Side-chain recognition between a nanobody and a phage connector protein

The target is a phage gp6-like head-tail connector protein from Alphaproteobacteria, possibly a single domain of it: MPLVSLETLKFRGKIDYTEAQLAVLLADAEAIVIDYLKRPDHGWTESTVPGEVRAAIVRVAVLMLDQTTSDKPVQFLDEGVVALLERHRDPALR

The starting binder is a nanobody of 114 residues: QVQLQESGGGLVQAGGSLRLSCAASGSVSRIYRAGWYRQAPGKQREFVAISISGSTAYAGSVKGRFTISRDNAKNTVYLQMNSLEPEDTAVYYCNVIDRDGVYWGQGTQVTVSA

Structure prediction before any mutation:
């Protein structure tokens, strides 16, 4: 079950993709963020995912949508995304 | 109707290289997104590499060793896999988004022996 709903992307991105295409891009964004966090077994749902993780997934998905109309390379895990994720990447803070 | 045909898998020794290809045929339009996922026996499918226009992302476990690329004139997506390790053993799946749809390949087996 996705951590971020398709409805979230419809409010933030362009509408030139079908729902099936948006679902793949959203799954890609989630996969990139979860891989960065190294939490394949996180156990989160849409309702329990930390707000920073949800925000990072949305930001990556929006960057992906913007890339379809741009030829400038970007890093999906940019400084803003990394800052959102920092305290979730290593739960053994100390 | 778009069809994806994966090739280039096989058996290789650790430290070796393979290049996977994913050729799109049929009524394919311009590819906006190309990606590779993999699934090892008893594990969930995991992200490997994604290319959207000129931007790429890689799973941390393959970064620096694998390179995704595309030849848009041939509607073909590649995954160059260097410094292969036994944990890279999996079925590798290509996934493509064009203007009209989303398509998955059937998978190609990669086996890396110690």
């Amino acid at each position: 079950m996705p951590l971020v709903s398709l409805e979230t992307l419809k409010f933030r991105g362009k509408i030139d993709y079908t729902e099936a295409q948006l679902a793949v891009l959203l799954a890609d964004a989630e996969a990139i963020v979860i891989d960065y966090l190294k939490r394949p077994d996180h156990g989160w749902t849409e309702s329990t995912v930390p707000g920073e993780v949800r925000a990072a997934i949305v930001r990556v998905a929006v960057l992906m949508l913007d890339q379809t109309t741009s030829d400038k390379p970007v890093q999906f895990l940019d400084e803003g995304v990394v800052a959102l994720l920092e305290r979730h990447r290593d739960p053994a803070l100390r | 109707q778009v069809q994806l045909q994966e090739s280039g898998g096989g058996l290789v020794q650790a430290g070796g290289s393979l290049r996977l290809s994913c050729a799109a045929s049929g009524s394919v339009s311009r590819i906006y997104r190309a990606g590779w996922y993999r699934q090892a026996p008893g594990k969930q499918r995991e992200f490997v590499a994604i290319s959207i226009s000129g931007s790429t992302a890689y799973a941390g476990s393959v970064k620096g060793r694998f390179t995704i690329s595309r030849d848009n004139a041939k509607n073909t997506v590649y995954l160059q896999m260097n410094s292969l390790e036994p944990e890279d053993t999996a079925v590798y799946y290509c996934n493509v988004i064009d203007r009209d749809g989303v398509y998955w390949g059937q998978g190609t087996q990669v086996t890396v022996s110690a």

Residues are numbered sequentially along each chain, without an antibody numbering scheme. The site includes a helical stretch of the target from Ala20 to Asp35, a second around Met64 to Thr68, and the following loop through Phe76. The nanobody meets it with its three CDR loops and part of its framework. All structures and binding effects described here are computed, and none has been tested experimentally. Each trial edits the current lead, initially the starting design, and is compared with it.

Trial 1 puts tyrosine in place of Arg33, a CDR1 residue that forms a salt bridge with the target's Asp28. The edit is expected to reduce affinity sharply. No reliable bound arrangement emerges, plausibly because a neutral aromatic ring cannot replace the charge pairing.

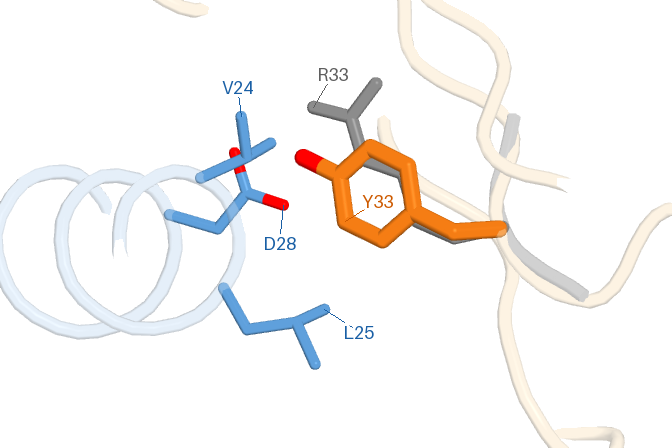
Tyrosine in place of Arg33, overlaid on the earlier pose, with the old side chain gray, the new one orange, and target residues Val24, Leu25 and Asp28 blue. Throughout, dashed lines are the polar contacts of just the one model drawn; the description keeps to bonds found in a majority of the models.

Trial 2 places alanine at Gly101 in CDR3, which only grazes the target's Gln21. The calculation strongly disfavors it, and the binder's placement becomes uncertain. So faint a contact does not explain the loss; the loop may need a backbone conformation that alanine adopts less readily.

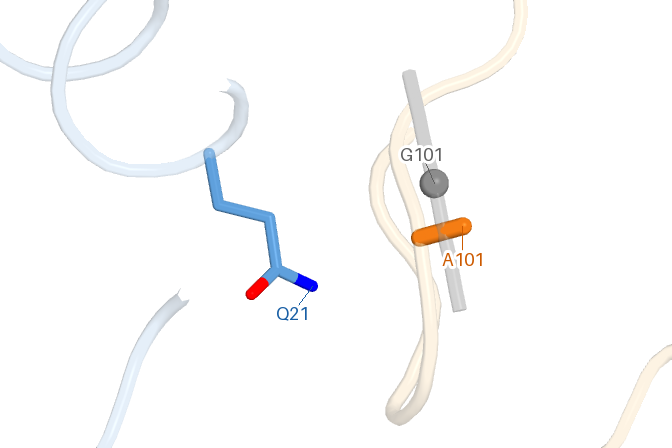
Alanine in place of Gly101, near the target's Gln21.

In trial 3, histidine replaces Ala59, a CDR2 residue in marginal contact with the target's Asp35. Predicted affinity is essentially unchanged, and the lead stays. The histidine packs against Asp35 and hydrogen-bonds to it, but the gain may be offset by the cost of taking polar groups out of water.

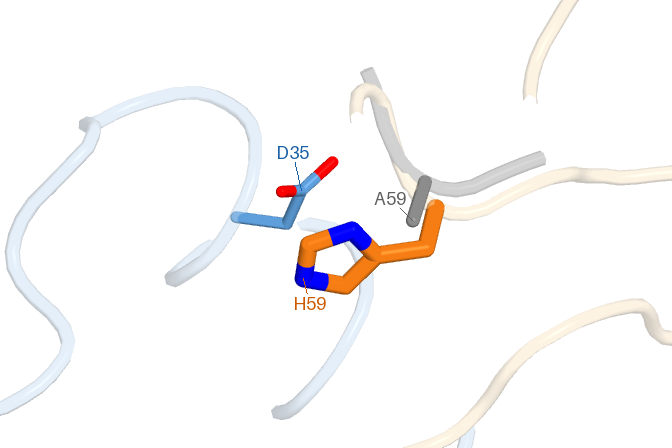
Histidine in place of Ala59, with the target's Asp35.

Trial 4 tests lysine in place of the neighboring Tyr58, which also just brushes the target's Asp35. This is computed to be unfavorable, and the complex cannot be modeled with confidence. The contacts offer little explanation, though the ring may support the nanobody's own structure.

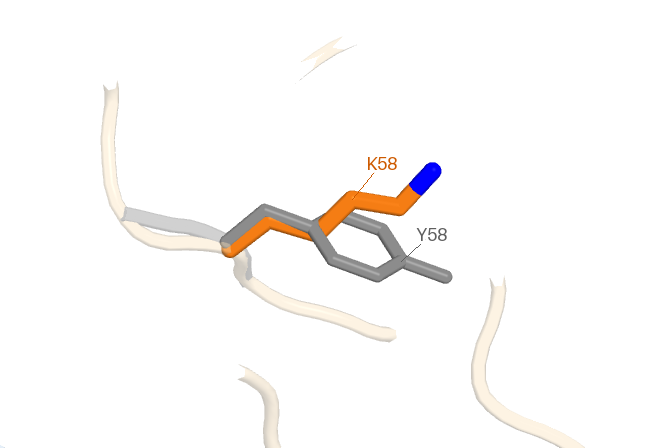
Lysine in place of Tyr58, overlaid on the earlier pose, with no target residue near enough to draw.

Trial 5 introduces aspartate in place of Val102, which packs from CDR3 against the target's Ala20, Gln21 and Val24. The edit is expected to reduce affinity. Only the Val24 contact remains, suggesting that a carboxylate is a poor partner for this largely nonpolar patch.

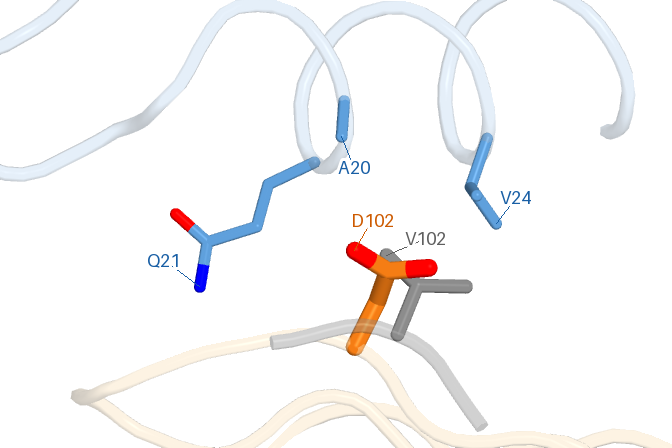
Aspartate in place of Val102, with the target's Ala20, Gln21 and Val24.

Trial 6 puts phenylalanine in place of Ile52, the CDR2 residue resting against the target's Met64, Gln67, Thr68 and Phe76. The calculation disfavors the edit and yields no dependable pose. Both side chains are hydrophobic, so shape is the likely problem: a broad, rigid ring may not fit where a compact branched chain does.

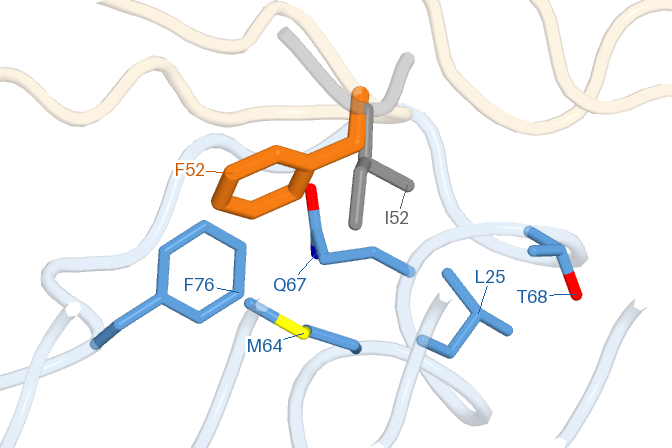
Phenylalanine in place of Ile52, overlaid on the earlier pose, among the target's Leu25, Met64, Gln67, Thr68 and Phe76.

In trial 7, methionine replaces Arg33, the salt-bridge partner of the target's Asp28. The result is computed to be highly unfavorable, with no well-defined complex. Methionine retains much of arginine's length and flexibility, which points to the charged tip as the missing feature.

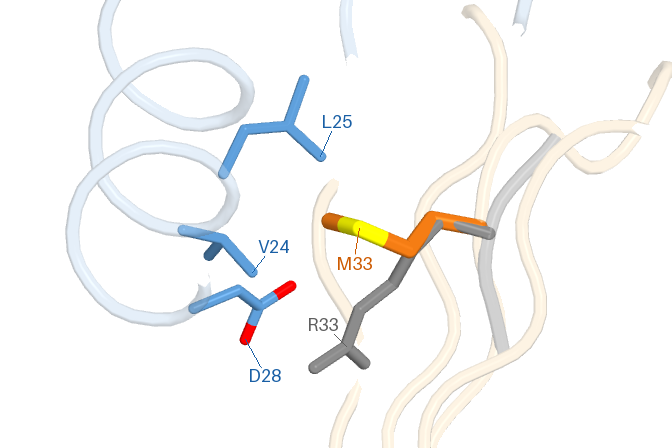
Methionine in place of Arg33, overlaid on the earlier pose, with the target's Val24, Leu25 and Asp28.

Trial 8 tries lysine in place of Val102, again at the contact with the target's Ala20, Gln21 and Val24. Affinity is expected to fall. The nanobody takes a different pose, in which the lysine hydrogen-bonds to the backbone of the target's Asp66, packs on Val74 and forms a main-chain hydrogen bond with it. The original patch appears to suit valine better than a charge of either sign.

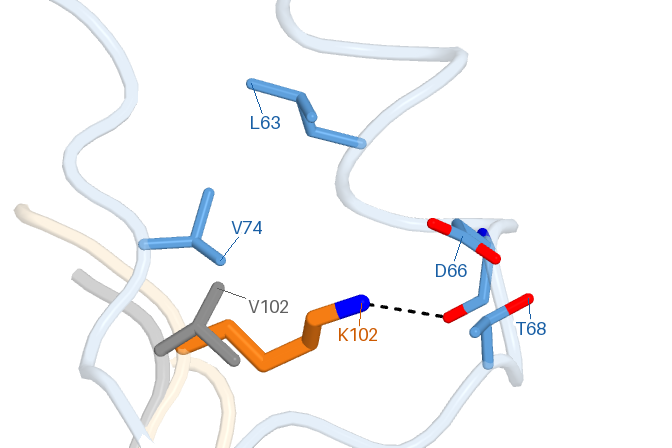
Lysine in place of Val102, with the old binder overlaid on the new pose, near the target's Leu63, Asp66, Thr68 and Val74.

Trial 9 puts asparagine in place of Gly101, at the fringe of the target's Gln21. The edit is expected to enhance affinity, and this variant becomes the current lead. Asparagine makes the same faint contact, so direct interactions do not account for the gain. Like glycine, it readily adopts turn conformations that are costly for most residues, and it may steady CDR3.

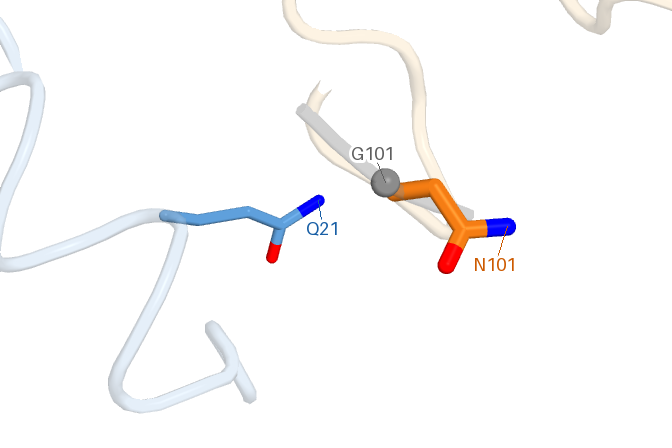
Asparagine in place of Gly101, near the target's Gln21.

Trial 10 installs glutamate in place of Arg33, which in the current lead packs on the target's Val24 as well as pairing with Asp28. It is heavily disfavored by the calculation, and no convincing pose is found. Facing one carboxylate with another probably turns attraction into repulsion.

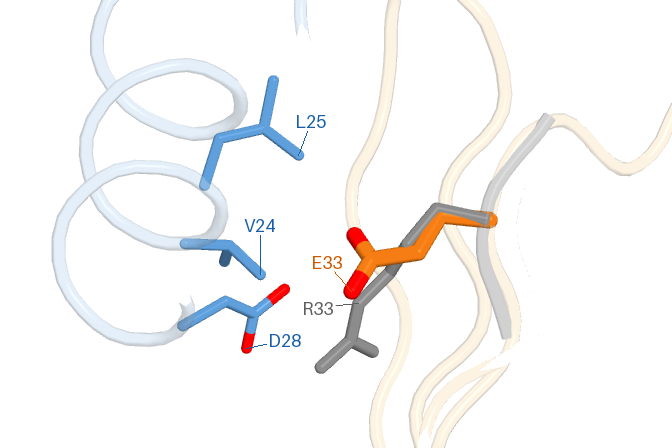
Glutamate in place of Arg33, overlaid on the earlier pose, with the target's Val24, Leu25 and Asp28.

In trial 11, valine replaces the binder's Asn101, which lightly touches the target's Gln21. A large loss of affinity is expected, and the binding arrangement becomes uncertain. Beta-branched valine is poorly suited to unusual backbone angles, so a turn requirement would fit all four residues seen here: glycine and asparagine are accommodated, while alanine and valine are not.

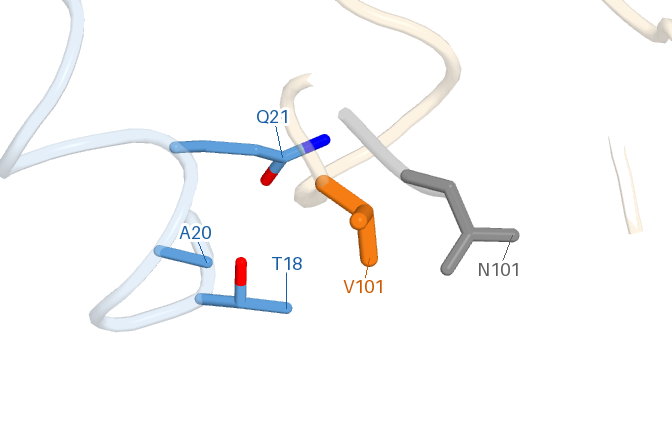
Valine in place of Asn101, overlaid on the earlier pose, near the target's Thr18, Ala20 and Gln21.

Trial 12 puts arginine in place of Ile97, a CDR3 residue packed against the target's Gln21, Val24 and Leu25. This is computed to be very unfavorable. Arginine keeps only the Gln21 contact, and farther away the binder's Phe47 loses its packing on Asp35 and Ile50 its packing on Ile32. A long, charged side chain on this hydrophobic surface seems to disturb how the nanobody sits along the helix.

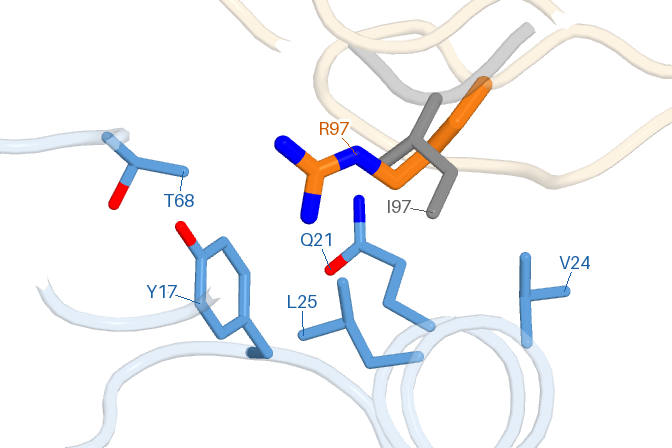
Arginine in place of Ile97, with the target's Tyr17, Gln21, Val24, Leu25 and Thr68.

Trial 13 tests glycine in place of Tyr32, a CDR1 residue lying against the target's Thr68. The calculation finds little difference, and the lead is retained. Glycine makes no persistent contact with the target, so the ring's packing probably contributes little on balance.

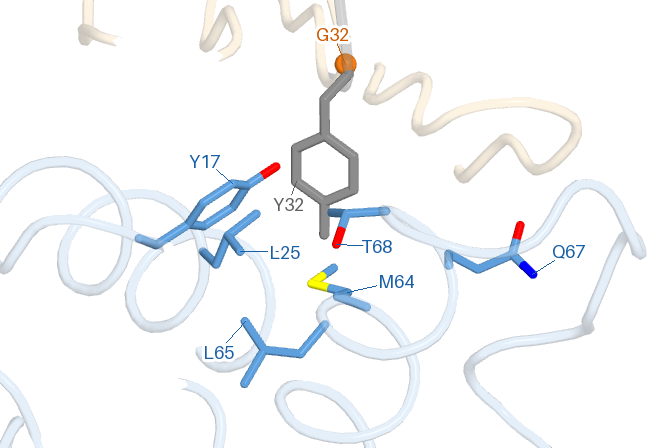
Glycine in place of Tyr32, near the target's Tyr17, Leu25, Met64, Leu65, Gln67 and Thr68.

In trial 14, histidine replaces Ser53 of CDR2, which hydrogen-bonds to the backbone of the target's Gln67. The edit is computed to be about neutral and is not kept. Histidine packs on Gln67 and bonds to the backbone of Thr68 instead, apparently trading one interaction for others of similar worth.

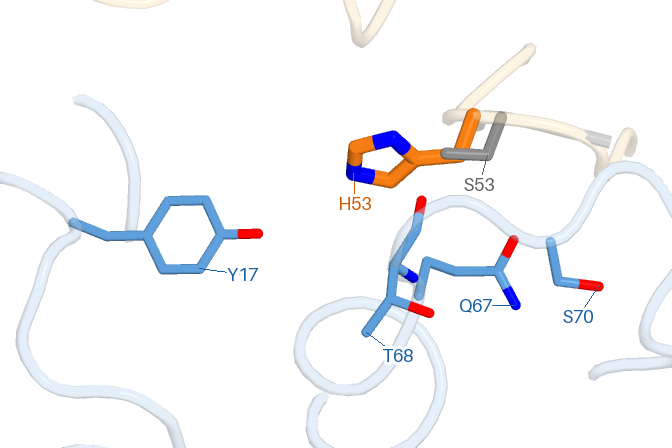
Histidine in place of Ser53, with the target's Tyr17, Gln67, Thr68 and Ser70.

Trial 15 puts glycine in place of Ser53, removing the hydroxyl at that same contact with the target's Gln67 backbone. The calculation favors the edit, which joins Asn101 in the current lead. Glycine itself only skims Gln67 and Ser70, but the binder's Gly54 gains a main-chain hydrogen bond with Ser70, while Ile52 gains packing on Thr68 and loses it on Phe76. Since histidine is tolerated here, the benefit more likely comes from backbone freedom than from relief of crowding.

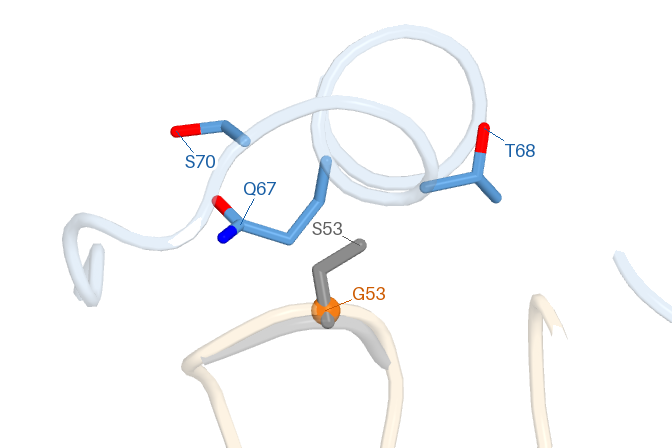
Glycine in place of Ser53, with the target's Gln67, Thr68 and Ser70.

Trial 16 tries lysine in place of Arg99, a CDR3 residue whose backbone hydrogen-bonds to the target's Gln21. No appreciable change in affinity is expected, and arginine stays. The bond persists, as is reasonable for a main-chain interaction when one long cationic side chain replaces another.

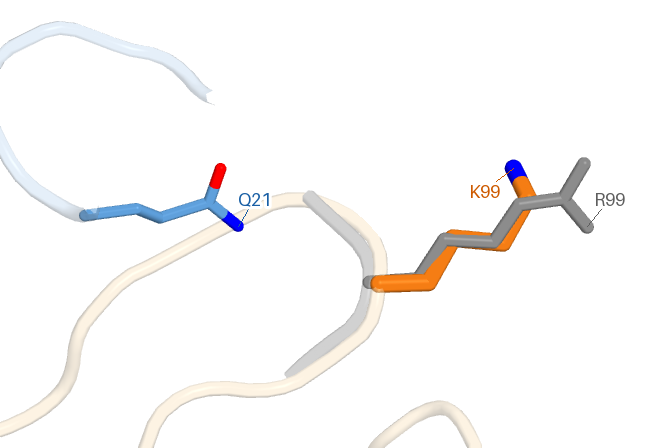
Lysine in place of Arg99, with the target's Gln21.

The best design overall comes from trial 15 and carries glycine in place of Ser53 and asparagine in place of Gly101. The calculation favors it over the starting design by a wide margin, although its interface is modeled with only moderate confidence. Its sequence is: QVQLQESGGGLVQAGGSLRLSCAASGSVSRIYRAGWYRQAPGKQREFVAISIGGSTAYAGSVKGRFTISRDNAKNTVYLQMNSLEPEDTAVYYCNVIDRDNVYWGQGTQVTVSA

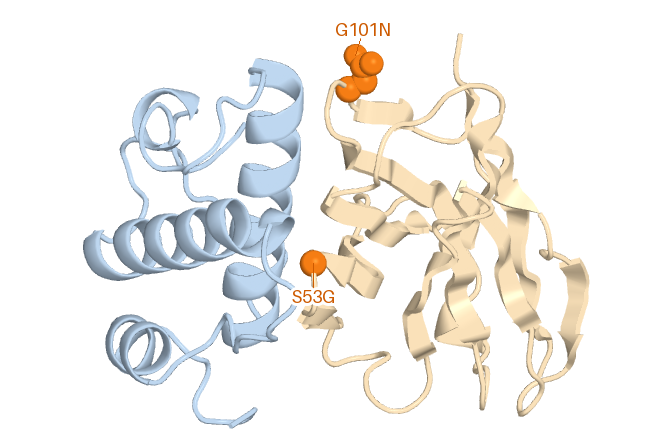
The final complex, with the target pale blue, the binder pale orange and the side chains that differ from the start shown as orange spheres.

For this target, the predictions favor a binder that pairs Arg33 with the target's Asp28 and surrounds that salt bridge with compact hydrophobic side chains: Ile97 and Val102 around the target's Val24, and Ile52 against Met64, Gln67 and Thr68. In the model, the binder's Tyr37 also hydrogen-bonds to Asp28, and Phe47 covers Ala31, Ile32 and Asp35, though neither is varied here. Within the binder's loops, glycine is favored at 53 and asparagine at 101, probably for the backbone shapes they allow, while the edits tried at 32, 59 and 99 matter little. The predictions argue against neutral or acidic replacements at 33, charges at 97 or 102, phenylalanine at 52, lysine in place of Tyr58, and alanine or valine at 101.